# A minibinder against a Paracoccus aldolase

The target was 2,4-dihydroxyhept-2-ene-1,7-dioic acid aldolase from Paracoccus.

Target sequence: MRMTADFPTARAAALTGTMAKHFGHKIPVTHDDRLAVLTFEMGVARIEAQDASLHLTLEAADTESLERLRAVIESHLMRFAHREEPAPPAWTPPA

Starting binder sequence: SRELEELMQSGYSHDPYGDYLVSEEEAREALREMKRLKERAKKDPKIRKEYLEVAEMFMNLIDFAVKKTGSEEYKRLLREFEKLYEEVKRQ

Predicted structure:
Amino acid sequence: MRMTADFPTARAAALTGTMAKHFGHKIPVTHDDRLAVLTFEMGVARIEAQDASLHLTLEAADTESLERLRAVIESHLMRFAHREEPAPPAWTPPA
Amino acid sequence: SRELEELMQSGYSHDPYGDYLVSEEEAREALREMKRLKERAKKDPKIRKEYLEVAEMFMNLIDFAVKKTGSEEYKRLLREFEKLYEEVKRQ
Repeated sequence: MRMTADFPTARAAALTGTMAKHFGHKIPVTHDDRLAVLTFEMGVARIEAQDASLHLTLEAADTESLERLRAVIESHLMRFAHREEPAPPAWTPPA
Repeated sequence: SRELEELMQSGYSHDPYGDYLVSEEEAREALREMKRLKERAKKDPKIRKEYLEVAEMFMNLIDFAVKKTGSEEYKRLLREFEKLYEEVKRQ
């Protein structure tokens, strides 16, 4: 099952790096300047820095796991970007 | 830097579904460590880049705590991190 969202931000590369480094001791993470892949027990999150946004892709085995993963990713991004006063990511329906 | 990596990985509770708040104590401890690292960050571009990333993270986490609590101590801590950020960024 899969969800995607775009998250507008002026700090796309910085947020990608912060997410990767924050989780890097807790879970398997690969990252470079523009892409972080975070492998949680409940699923995999891809965070891709665009010029003025993050493109987010979540994959999990079922809707419950996908929703748990969405909540973790969204809550951390909303806090790490709090000074920008961001809107929550607009997630596509699970597919 | 190991110190900056540890700071990047710390700074709040780990409840994935709840509201997360860096504590005032955690923010004060991070601020003390950032003050100790300041002169190294001003001299070494690699440490400087990491330093600014950690400072930005804490400014965002503390700003969230200010919004949730209105605490004057969180507001004071935010200003302290902003001062460090600007001082090191100017290098």

All structures and binding outcomes here came from prediction, and none was measured.

## The first loop and the flanking helices

The first mutant carried Y12->S in the binder and showed a gain in predicted affinity over the starting design. Y12, in the loop after helix 1, had rested against the target's H22, H76 and F80, whereas the serine held no lasting contact. Lost packing does not explain a gain, although the bulky ring may have fitted awkwardly among those aromatic side chains. This mutant became the reference, the design on which further edits were made and judged.

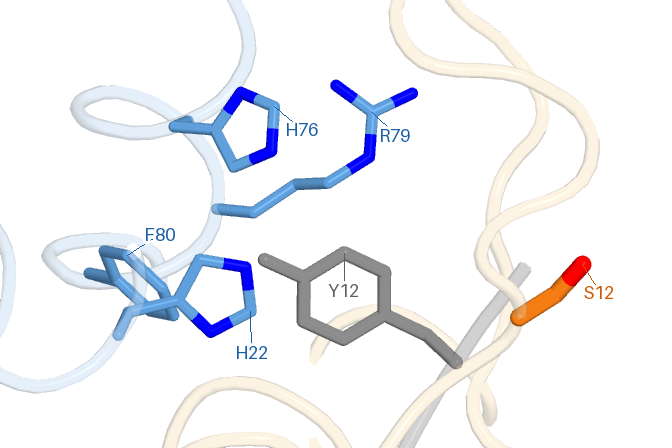
Y12->S beside target H22, H76, R79 and F80, with the old side chain in gray, the new one in orange and target residues in blue. Throughout, dashed lines are the polar contacts of just the one model drawn; the text counts only contacts that most of the models share.

Taken together, M8->E, F64->H and E82->Q seemed to hurt predicted binding badly. In the reference, M8 on helix 1 lay against target T18 and K21 and shared a backbone hydrogen bond with H22. F64 on helix 3 covered target R79 and H82, and E82 on helix 4 formed a salt bridge with target R83. The mutant could not be placed reliably and was dropped. Losing hydrophobic surface or the charge pair could each have been responsible.

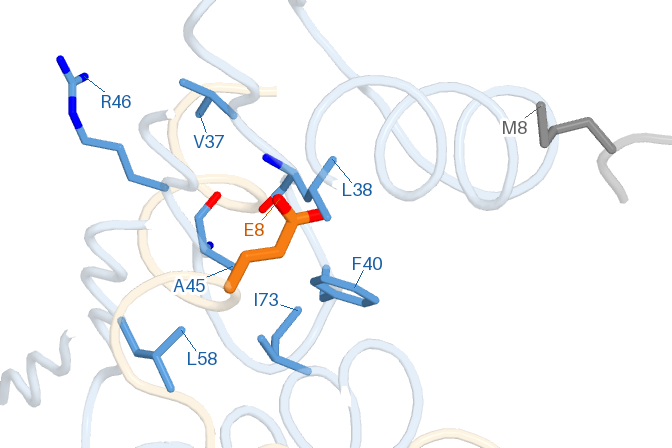
M8->E, with the mutant laid onto the reference pose, shown with target residues including V37, L38, F40 and I73.

For E5->P, E56->Q and D63->N, the computed verdict was much weaker binding. Binder E5 had no stable partner, but on helix 3, E56 lay along target R11 in a salt bridge, and D63 hydrogen-bonded to target H82 while leaning on R83. The amides removed negative charge beside arginines, and proline may have disturbed helix 1. No trustworthy complex emerged to help separate these possibilities, and the reference stood.

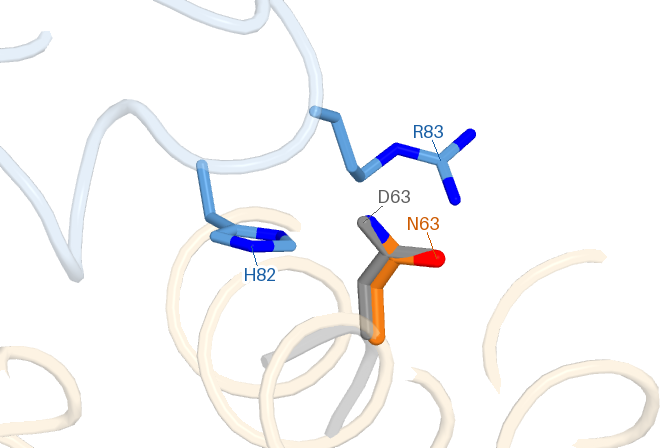
D63->N near target H82 and R83, with the mutant superimposed on the reference pose.

The mutant with S13->Q, D19->E and K67->T behaved in the prediction much like the reference. Loop position 13 grazed target K26 with either side chain, position 19 lost a marginal contact with target R79, and threonine at 67 on helix 3 met target H82 as lysine had. Elsewhere, binder S12 came against target H22, and binder Y17 lost a hydrogen bond to target R68. These small shifts apparently cancelled or mattered little, and the edits were not kept.

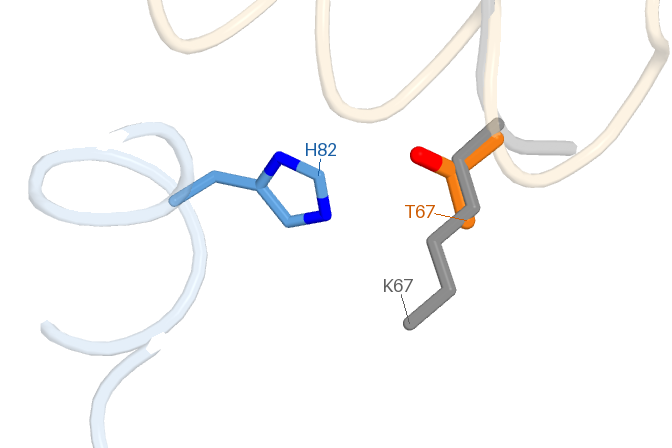
K67->T next to target H82.

E5->D, P16->L and Y17->F probably made no real difference to binding, as modelled. Position 5 stayed free of lasting contact, and loop position 16 still only brushed target V72. Y17 had lain against target R68 and V72 and hydrogen-bonded to R68, and phenylalanine kept none of this. Binder D15, however, picked up a hydrogen bond to target H22 and contact with F23, which may have compensated. The reference was unchanged.

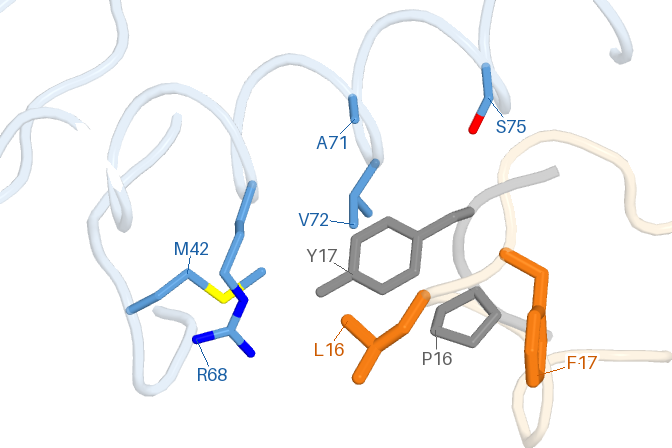
Y17->F and P16->L with target M42, R68, A71, V72 and S75.

## Helix 3 and its surroundings

E56->R, M57->F and D63->N amounted to a large predicted regression from the reference. Binder E56 had paired with target R11, M57 had nestled against target T18 and F80, and D63 had engaged target H82 and R83. The mutant found no convincing position on the target and was discarded. An arginine facing an arginine would be expected to repel, and a rigid ring might not fit where methionine did, but no edit was isolated here.

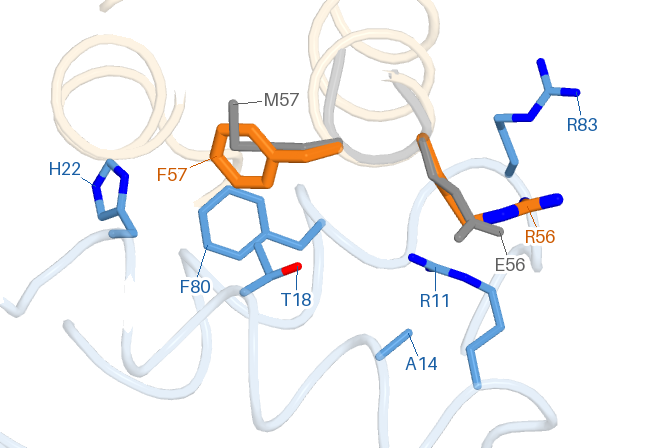
M57->F and E56->R, overlaid on the reference pose, with target R11, A14, T18, H22, F80 and R83.

D15->S, D19->A and E53->L brought a gain in predicted affinity. E53 on helix 3 had formed a salt bridge with target K21, while leucine lay across target A14, G17 and K21. Alanine and glycine leave a shallow patch on a helix, and together with the aliphatic stem of lysine they plausibly suited a nonpolar partner. In the loop, position 15 still had no stable contact and position 19 still skimmed target R79, while binder Y20 lost its packing against that arginine. Leucine offered the most visible explanation, though the loop edits may have contributed. All three entered the new reference.

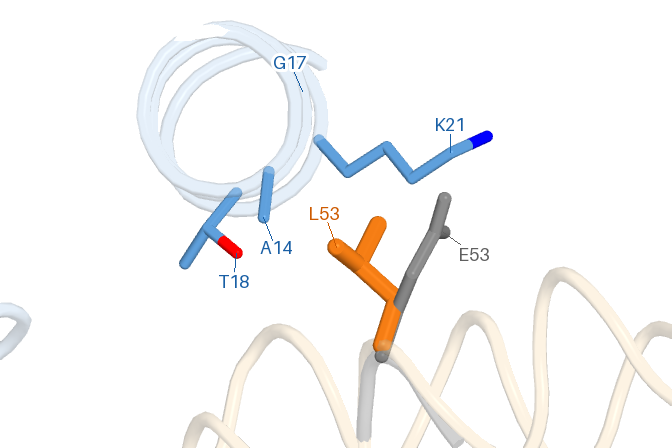
E53->L with target A14, G17, T18 and K21.

M8->R, E39->R and Y74->V appeared to damage modelled binding severely. Of these binder residues, only M8 had been in steady contact with the target, at T18, K21 and H22; E39 sat on helix 2 and Y74 on helix 4. The mutant had no well-defined binding mode and was set aside. A positive charge beside target K21 was a likely cause, although the other edits could have unsettled the binder's fold.

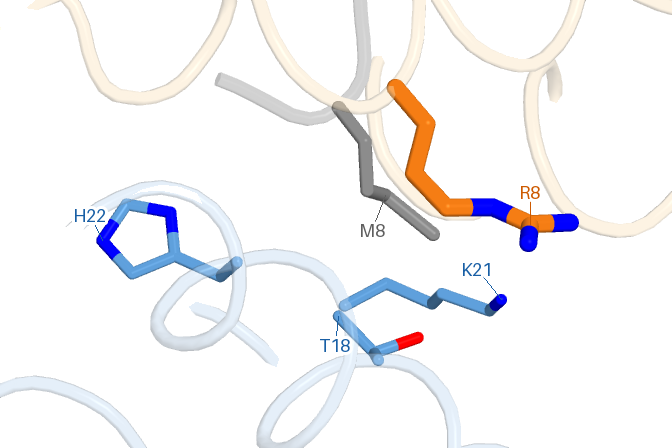
M8->R with target T18, K21 and H22.

With A27->S, predicted binding held steady. This position on the binder's helix 2 made no persistent contact with the target as either alanine or serine, so the added hydroxyl presumably had little to act on. The reference kept its alanine.

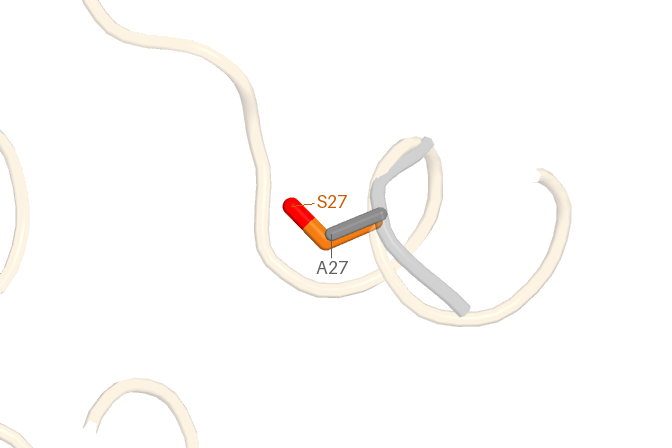
A27->S, with no target residue near enough to be drawn.

The E56->T mutant behaved as a badly compromised binder in the prediction. Glutamate had supplied both packing and a salt bridge to target R11, and with threonine the binder could no longer be docked with any certainty. As a lone edit, this showed that position 56 mattered in its own right. Threonine is short, uncharged and less comfortable in a helix, and any of those properties could have counted. The edit was rejected.

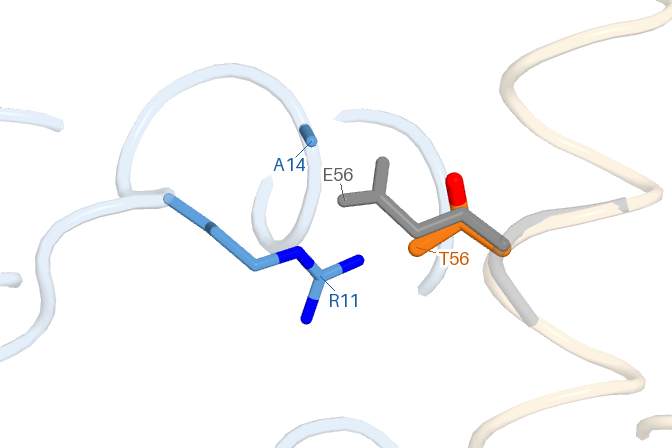
E56->T near target R11 and A14, with the mutant placed on the reference pose.

A19->D, K49->Y and M57->W were predicted to impair binding greatly. Binder A19 had only glanced off target R79, K49 on helix 3 had formed a salt bridge with target D33, and M57 had fitted against target T18 and F80. No dependable complex remained, and the reference was retained. Tryptophan may have overfilled the space at 57, as phenylalanine might have earlier, but both rings had arrived alongside other edits.

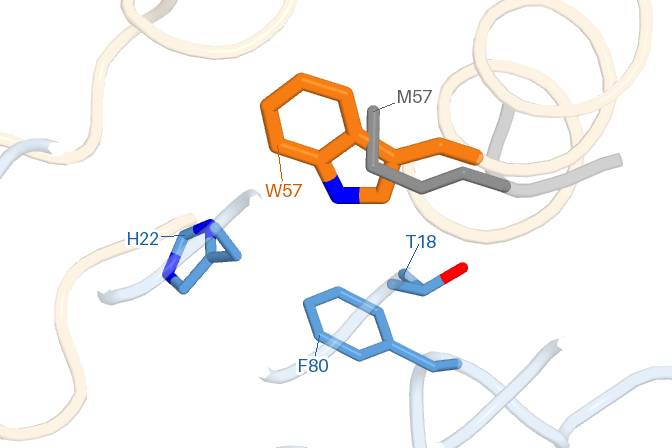
M57->W with target T18, H22 and F80.

E5->S, Y17->V and E56->D came out as a regression from the reference in computed binding. Position 5 kept its faint contact with target H25. Binder Y17, which by then lay on target F40, M42 and V72, gave way to a valine with no lasting hold on that hydrophobic patch. Aspartate at 56 preserved the salt bridge to target R11 but lost the packing along it. The retained charge may explain why the drop was milder than with threonine, while either shortened side chain, at 17 or 56, could account for the loss. None of the edits was kept.

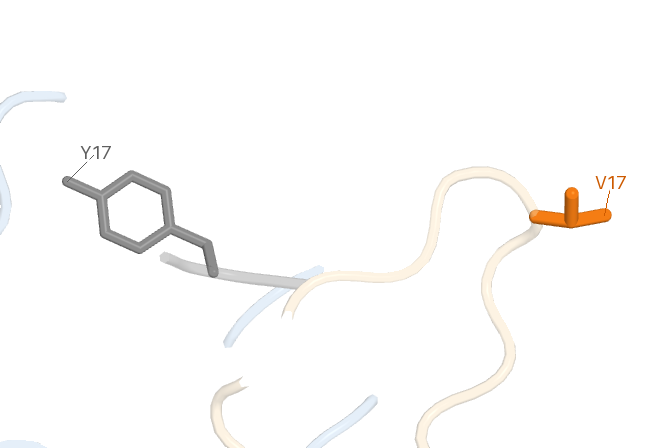
Y17->V, with the earlier binder laid onto the new pose and no target residue close enough to be drawn.

Y20->H, K49->E and E56->M led to a large loss of predicted affinity. Y20 in the binder's loop had shared a backbone hydrogen bond with target R79, and K49 and E56 had paired with target D33 and R11, respectively. The mutant's placement was too uncertain to read new contacts, and it went no further. Glutamate at 49 would have faced another acid, and methionine at 56 offered length without charge, so broken salt bridges were a reasonable suspicion.

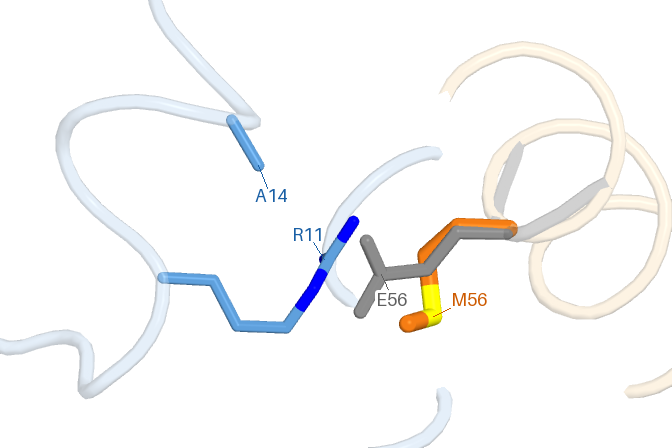
E56->M beside target R11 and A14, with the mutant aligned to the reference pose.

## Helix 1 and the target's K21

On its own, M8->D seemed to hurt predicted binding heavily. Methionine had covered target T18 and K21 and made a backbone hydrogen bond with H22, whereas the aspartate mutant settled into no credible pose. An acid might look attractive beside a lysine, but every mutant with a charge here, of either sign, had fared far worse. The likeliest reading was that this spot called for a nonpolar side chain against the threonine and the lysine's stem. M8 stayed.

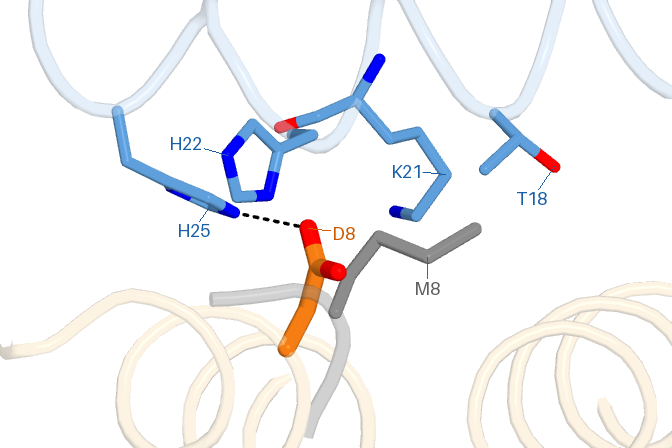
M8->D with target T18, K21, H22 and H25.

## Around the target's H82 and R11

The computed verdict on F64->T was sharply worsened binding. The binder's phenylalanine had spread over target R79 and H82, with a backbone hydrogen bond to H82, and the threonine mutant could not be reliably positioned. Arginine and histidine both present flat surfaces that suit an aromatic ring, and a small branched side chain probably could not cover them. The reference retained F64.

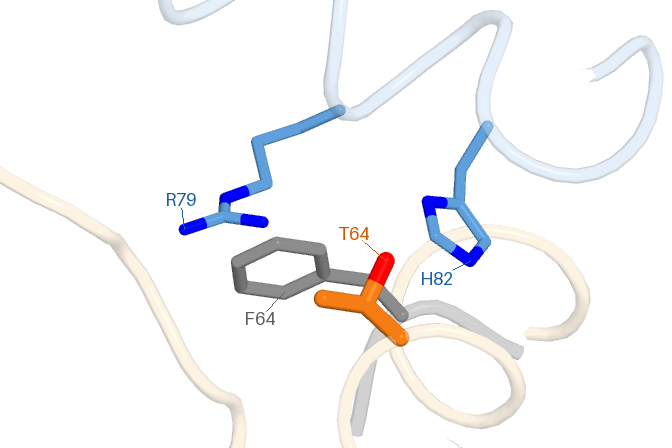
F64->T with target R79 and H82.

The mutant carrying E5->D, Y20->G and D63->S behaved as a greatly improved binder in the prediction. Position 5 lost its slight touch on target H25, and serine at 63 kept both the hydrogen bond to target H82 and the contact with R83. Glycine at 20 gave up the backbone hydrogen bond with target R79 and merely grazed it, but neighbouring binder A19 now sat against target S75, H76 and R79. A smaller, more flexible residue may have let the loop settle onto that helix, although the credit could not be assigned to any one edit. This mutant became the reference.

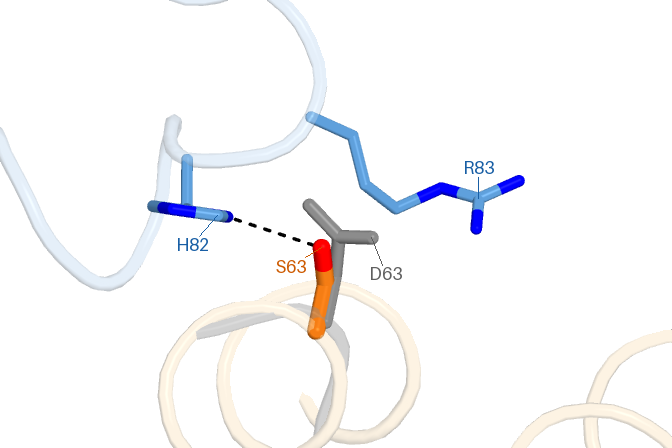
D63->S with target H82 and R83.

E56->L, by the prediction, probably impaired binding severely. Binder E56 had still been lying along target R11 in a salt bridge, and with leucine no clear bound arrangement was found. The same exchange had been part of a gain at position 53, one helical turn away, but here nonpolar bulk apparently could not replace the charge pair. The edit was not adopted.

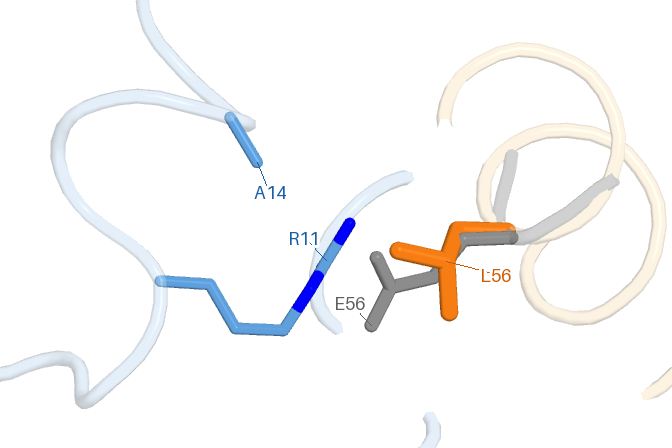
E56->L near target R11 and A14, with the mutant overlaid on the reference pose.

## The interface as a whole

The best design carried E5->D, Y12->S, D15->S, D19->A, Y20->G, E53->L and D63->S. It was predicted to bind far better than the starting design, and its interface was modelled with confidence.

Final binder sequence: SRELDELMQSGSSHSPYGAGLVSEEEAREALREMKRLKERAKKDPKIRKEYLLVAEMFMNLISFAVKKTGSEEYKRLLREFEKLYEEVKRQ

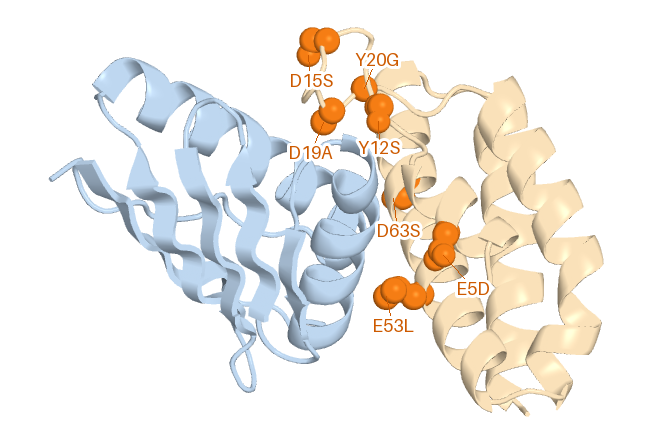
The whole final complex, with the target in pale blue, the binder in pale orange and side chains that differ from the start as orange spheres.

The predictions favored a binder whose helix 3 carried most of the interface, supported by helix 1. The firmest evidence, from single edits, was for glutamate at 56 against target R11, an aromatic ring at 64 over target R79 and H82, and methionine at 8 on target T18 and K21. Combined edits suggested a flexible nonpolar residue at 57 by target T18 and F80, leucine at 53 by target A14 and K21, and a small hydrogen-bonding residue at 63 by target H82.

Other contacts appeared in the final model without having been tested individually. Binder N60 hydrogen-bonded to the target backbone at F80, H82 and R83, while L61 met target F80, K67 met target H82, and M59 and E82 engaged target R83. On helix 1, Q9 hydrogen-bonded to the backbone of target K21 and rested on H25.

In the loop, the predictions leaned toward small residues at 12, 19 and 20, with S12 ending up hydrogen-bonded to target K26, while the large Y17 covered target I27, F40, M42 and V72. They disfavored charge at binder position 8, loss of the acid at 56 and a small polar residue at 64, and, less certainly, bulky rings at 57.